Side-chain swaps in a minibinder against the methyltransferase RsmD

The binder covered a surface of RsmD, a 16S rRNA (guanine(966)-N(2))-methyltransferase from Alphaproteobacteria, where a helix lay beside the edge of a β-sheet, with a loop from near the N-terminus close by. All structures and binding changes described here came from computational prediction, and none was measured.

Target sequence: MRLIAGKYKGRRLQAPSGKHIRPTTDRMRETLFNLLQNSIGLEFDGLEVLDAFAGTGALGLEALSRGAAHVTFADKDRRSLLLVKENIALLKAEEQCRCLGMDAIRLPVPDHPYGLVFLDPPYHKNLIWPTIDNLLTKDALADGCVLVTECAGDEQPDLPEGFEELMSRTYGDSKITVLKFIK

Starting binder, 92 residues: MKNLSIEELQKIAAERILEFLEENEEELRENLDDDPDSGFYAYVKDKKEEVIKEIVKEYFGGNATEKEILELLFDIDLAQIDFRRKLIKERQ

In the starting model, most contacts came from the binder's third helix. Its L70, F74, L78 and I81 formed a nonpolar stripe against the target, while K67, D75, D82, R84 and R85 made salt bridges. Each variant was compared with the reference, meaning the best design up to that point, which was initially the starting binder.

The Q10D/L70V variant showed poorer predicted binding. Binder L70 had rested against target S39, I40 and L166; valine kept I40 and L166 but traded S39 for L35. Binder Q10, which had only grazed target R169, formed a salt bridge with it as aspartate, and binder E71 also paired with R169. These gains may have been outweighed by looser packing, since binder K67 lost target M167 and binder L78 lost target Y171. Neither swap was kept.

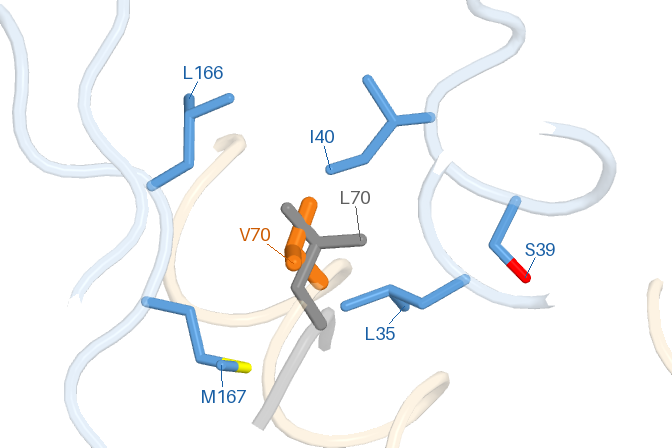
Binder swap L70V near target L35, S39, I40, L166 and M167, with the old side chain in gray, the new one in orange and target residues in blue. In every panel, a dashed line is a polar contact in that particular model; the discussion ignores those that don't recur across predictions.

Under L73N/L78T, the predicted affinity moved sharply downward. Binder L73 had lightly brushed target L35 and S39, and binder L78 had lain against target T31 and Y171. The variant could not be placed reliably on the target, so its contacts were unknown. Replacing both leucines with smaller, polar residues plausibly eroded the helix's nonpolar face.

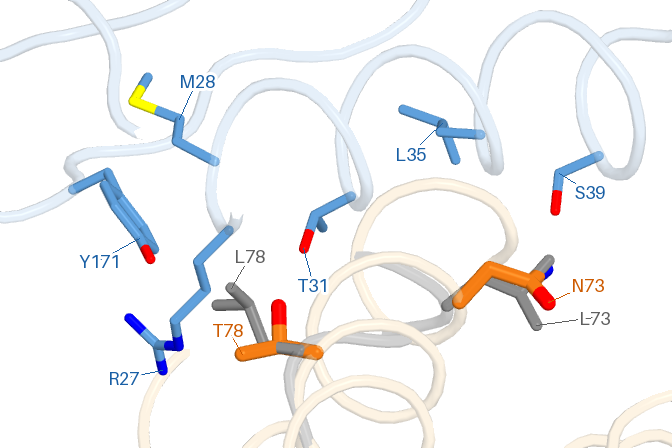
Binder swaps L73N and L78T with target R27, M28, T31, L35, S39 and Y171.

The Y41R/E66R variant was expected to bind more strongly than the reference. Binder Y41 gave up a hydrogen bond to target E30, and the arginine made only glancing contact with target N34 and N38. Binder E66 had sat near another acid, target E164. Arginine removed that pairing, although it lay near the similarly positive target K180. Relief of acid–acid repulsion was a possible explanation, but neither swap was tested alone. This variant became the reference.

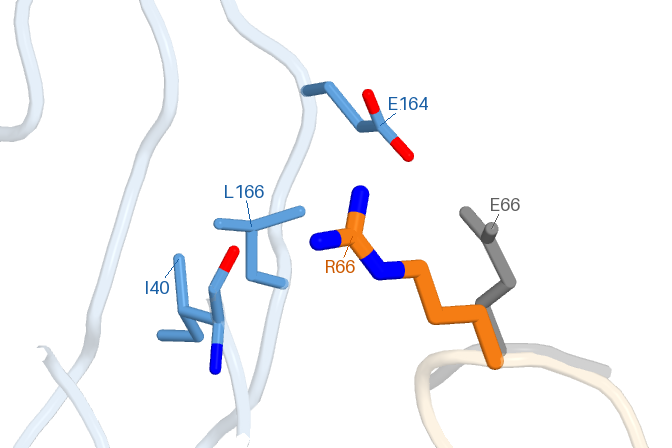
Binder swap E66R beside target I40, E164 and L166.

The P36L/D75S variant showed much poorer predicted binding. Binder P36, in the second helix, had touched target I4 and E30, whereas leucine reached only I4. Binder D75 had formed a salt bridge with R169 on the target strand, which the short, neutral serine scarcely contacted. Losing this charge pair probably contributed, though removing the rigid proline might also have mattered.

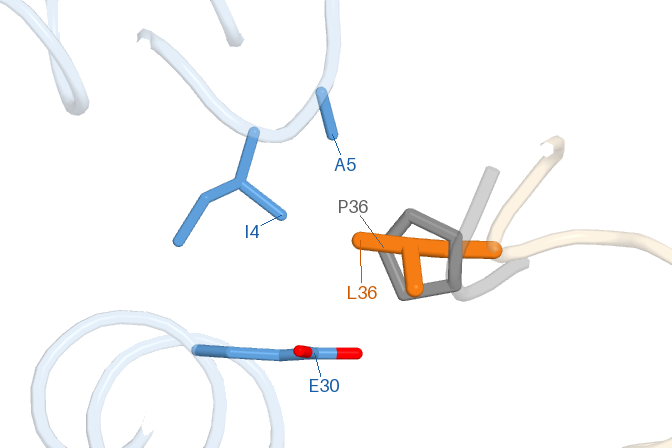
Binder swap P36L near target I4, A5 and E30.

Under L70S/L73W, the modelled affinity fell steeply. Serine at binder position 70 made a hydrogen bond to target S39 but gave up leucine's contacts with target I40 and L166. The tryptophan leaned on S39 as well. Elsewhere, binder F74 lost target M28, and binder D77 lost its hydrogen bond to target N34. Contacts with a small polar residue apparently could not replace the burial of nonpolar surface.

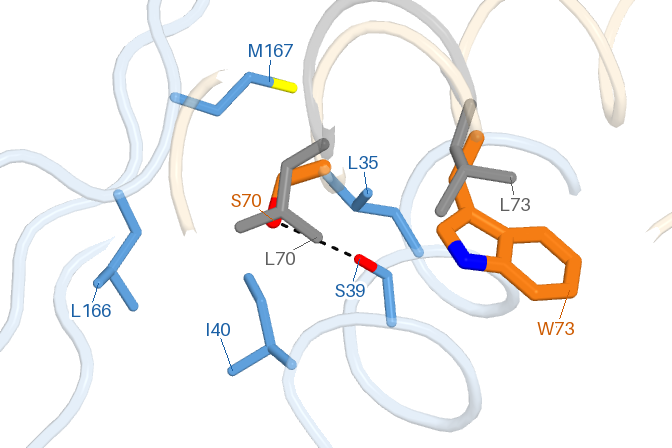
Binder swaps L70S and L73W with target L35, S39, I40, L166 and M167.

The K67D/L70I variant was expected to bind far more weakly than the reference. Binder K67 had stretched along target E165, L166 and M167, making a salt bridge with E165. No dependable bound structure emerged for the variant. Aspartate would have brought a negative charge toward E165, and the β-branched isoleucine might have fitted target I40 and L166 less well than leucine did.

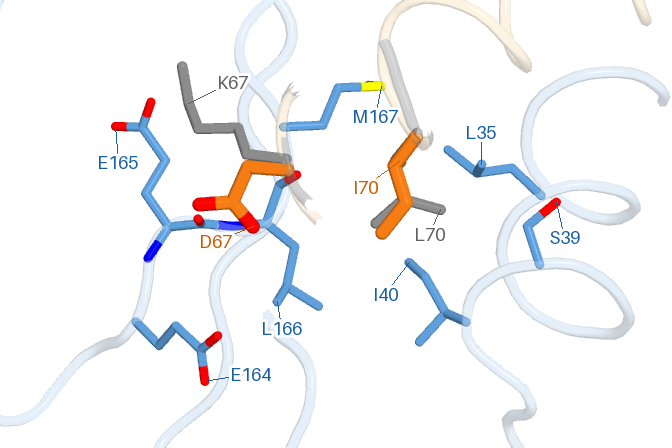
Binder swaps K67D and L70I near target L35, S39, I40 and E164 to M167.

The F74V/L78I variant showed much poorer computed binding. Binder F74 had spanned the target's helix and strand, touching M28 and T31 on one and M167 and R169 on the other. Valine lost all of these and met target L35 and Y171 instead. Isoleucine at binder position 78 kept target T31 and Y171 but lost R27. Both replacements were hydrophobic, which suggested that size and shape mattered as well as nonpolar character.

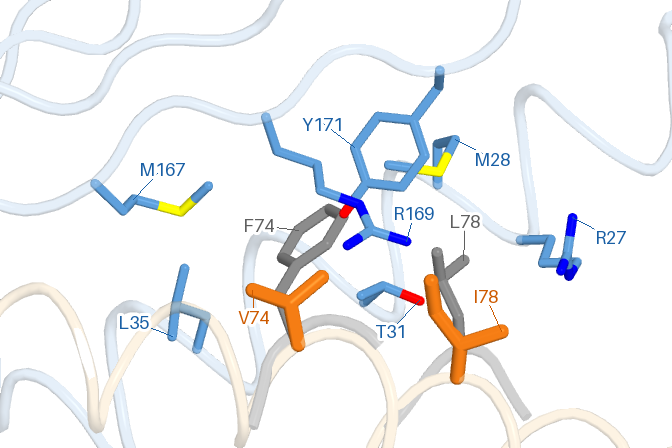
Binder swaps F74V and L78I with target R27, M28, T31, L35, M167, R169 and Y171.

Under L78F/I81P, the predicted affinity dropped markedly. Binder L78 had contacted target R27, T31 and Y171, and binder I81 had covered target E30 and T31. The variant's position on the target was uncertain. Proline lacks the backbone NH needed for helical hydrogen bonding and may have distorted the third helix, while phenylalanine may have been too bulky.

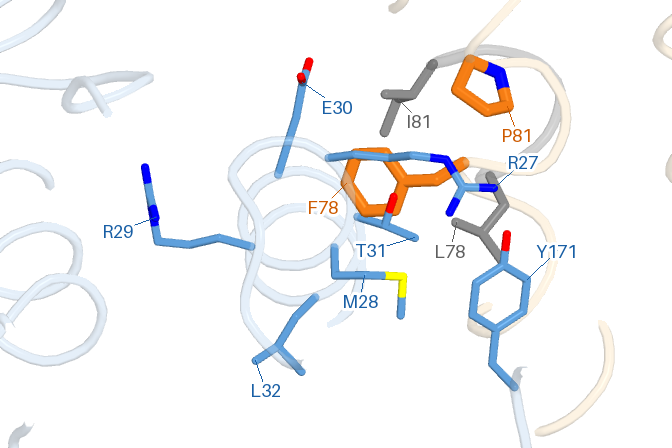
Binder swaps L78F and I81P, superimposed on the earlier design's pose, beside target R27 to L32 and Y171.

The D34E/R66V variant was expected to bind on par with the reference. Binder position 34 had no persistent target contact with either acid. Valine at binder position 66 removed the positive charge near target K180 and made no lasting contact itself. Arginine therefore seemed dispensable, consistent with the earlier gain arising from the loss of E66 or from Y41R. The reference was retained.

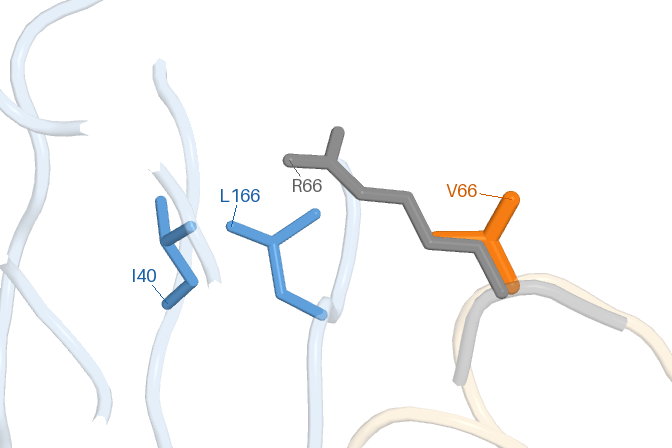
Binder swap R66V near target I40 and L166.

The F74V/I81Y variant showed far poorer predicted binding. It removed the binder ring that had bridged target M28, T31, M167 and R169, and put a large tyrosine where isoleucine had met target E30 and T31. The complex could not be modelled with confidence. This second large loss involving F74V pointed to a need for the ring, although valine again had a companion swap.

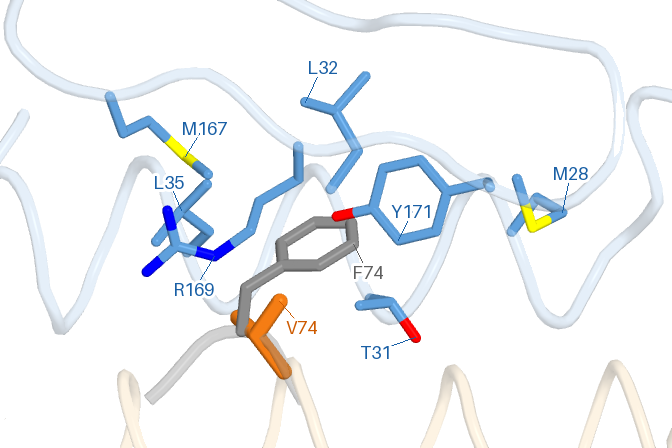
Binder swap F74V among target M28, T31, L32, L35, M167, R169 and Y171.

Under D82E/R85D, the predicted affinity moved upward. Binder R85 had formed a salt bridge with target E30 and a hydrogen bond to the backbone of target D26, but it had also lain against the positive target R27. Aspartate gave up the E30 and D26 contacts and formed a salt bridge with R27. Binder position 82 lost its own bridge to R27 but stayed in contact as glutamate, and binder I81 now reached R27 too. Surrounding this arginine with acids probably suited it better. Both swaps were carried into the new reference.

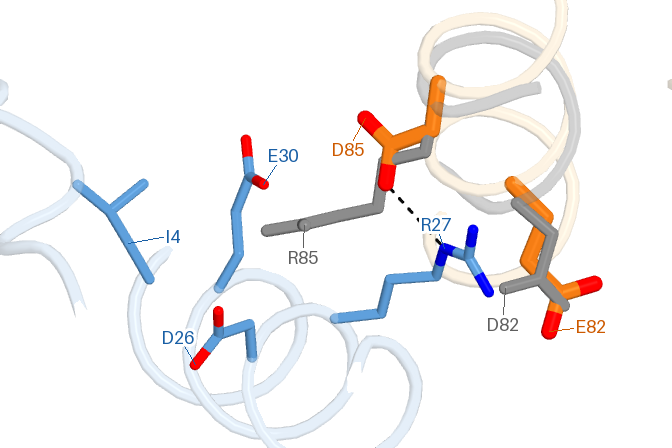
Binder swaps D82E and R85D with target I4, D26, R27 and E30.

The K67R/I81N variant was expected to bind much more weakly than the reference. Arginine at binder position 67 preserved lysine's contacts with target E165, L166 and M167, including the salt bridge. Asparagine, however, exchanged binder I81's packing against target R27, E30 and T31 for a hydrogen bond to T31. The contacts thus made position 81 the likelier source of the loss.

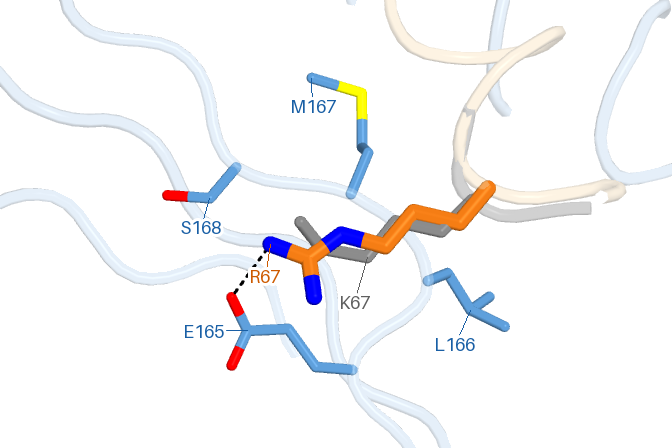
Binder swap K67R along target E165, L166, M167 and S168.

The D35E/D37E variant showed essentially unchanged predicted binding. Binder D35, in a loop, and D37, in the second helix, had each formed a salt bridge with target K9. Neither glutamate did, and position 37 remained near the acidic target E30. These peripheral bridges apparently contributed little, as is common for solvent-exposed charge pairs. The reference stayed in place.

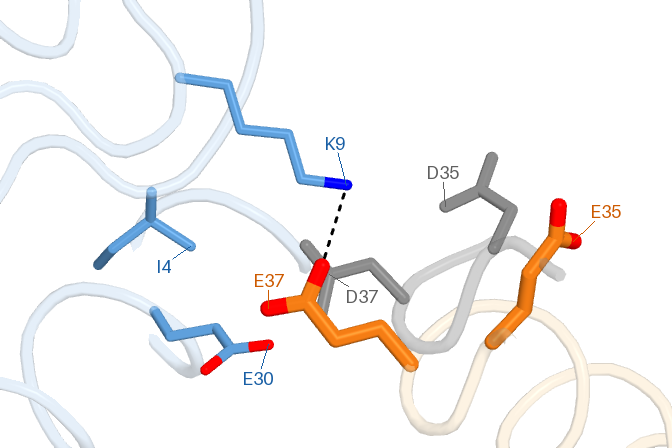
Binder swaps D35E and D37E near target I4, K9 and E30.

Under R66L/D75L, the computed affinity moved far downward. Leucine at binder position 66 only skimmed target L166, and binder K67 lost target M167. Leucine at binder position 75 abandoned the salt bridge with target R169, which gained a hydrogen bond from binder Q10. Because valine had been tolerated at position 66, the missing aspartate was the more probable cause.

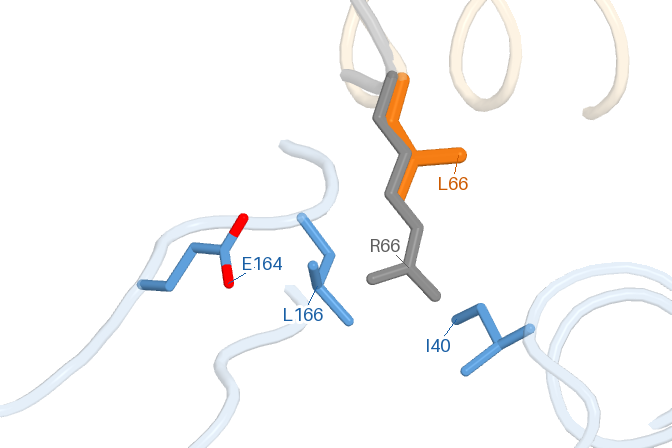
Binder swap R66L beside target I40, E164 and L166.

The D37E/K67F variant was expected to bind more weakly than the reference. Binder position 37 again lost its bridge to target K9. Phenylalanine at binder position 67 lay along target E165 to S168, extending lysine's footprint, but could not form the salt bridge with E165. Since D37E had appeared in a neutral variant, the result suggested that charge mattered more at position 67 than added packing.

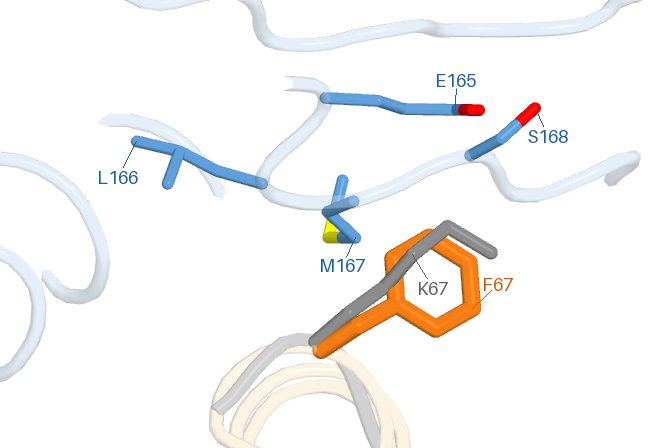
Binder swap K67F along target E165, L166, M167 and S168.

The D75S/I81A variant showed poorer predicted binding. Serine at binder position 75 made a hydrogen bond to target R169 in place of the salt bridge. Alanine at binder position 81 kept target R27 but fell short of E30 and T31. The hydrogen bond, and new contacts from binder F74 to target L32 and L35, may explain why the decline was milder than with P36L/D75S.

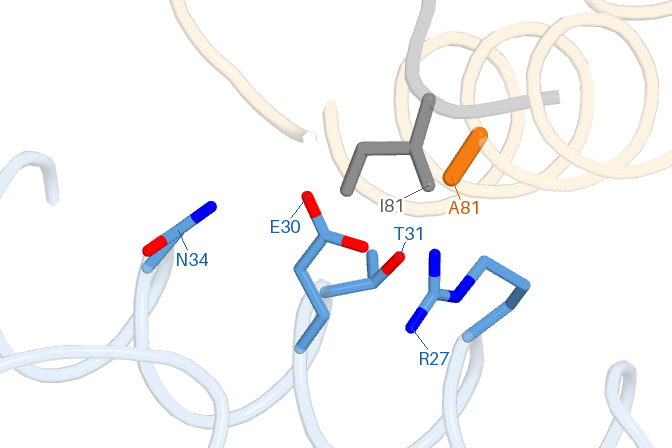
Binder swap I81A with target R27, E30, T31 and N34.

Under F74H/D85A, the predicted affinity fell sharply. Histidine put a smaller, polar ring where binder F74 had met target M28, T31, M167 and R169, and alanine removed binder D85's salt bridge with target R27. No reliable binding geometry was obtained, so the two effects could not be separated.

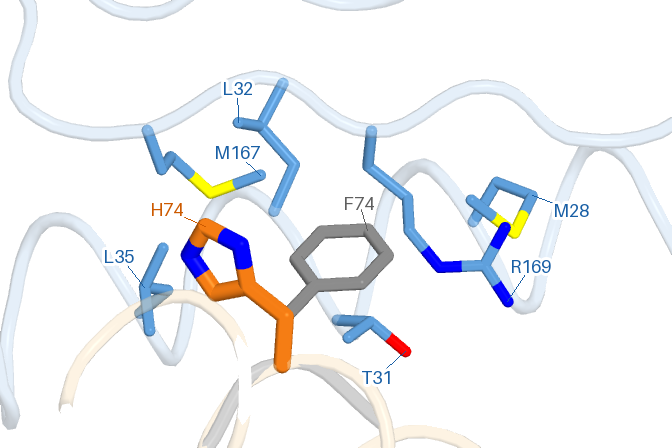
Binder swap F74H, superimposed on the earlier design's pose, among target M28, T31, L32, L35, M167 and R169.

The best design overall carried Y41R, E66R, D82E and R85D. It was predicted to bind far better than the starting binder, and its interface was modelled with confidence.

Final binder: MKNLSIEELQKIAAERILEFLEENEEELRENLDDDPDSGFRAYVKDKKEEVIKEIVKEYFGGNATRKEILELLFDIDLAQIEFRDKLIKERQ

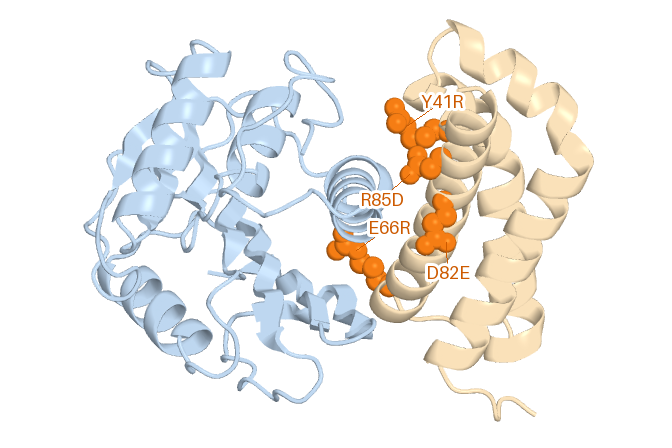
The whole final complex, with the target in pale blue, the binder in pale orange and side chains that differ from the start as orange spheres.

Taken together, the predictions favored an intact helix laying a nonpolar stripe between the target's helix and strand. Binder L70 suited target I40 and L166, F74 spanned target M28, T31, M167 and R169, and L78 and I81 covered the target helix around R27 and T31. Every variant that altered one of these four had lower predicted affinity, although the swaps always came in pairs.

Around the stripe, the predictions favored complementary charge: a basic residue at binder position 67 for target E165, aspartate at 75 for target R169, and acids at 82 and 85 beside target R27. Binder R84 paired with target E30 but was never varied, and the bridges to target K9 appeared optional. The features to avoid were smaller, polar or differently shaped residues in the stripe, proline within the helix and, more tentatively, an acid at binder position 66 near target E164 or an arginine at 85 against target R27.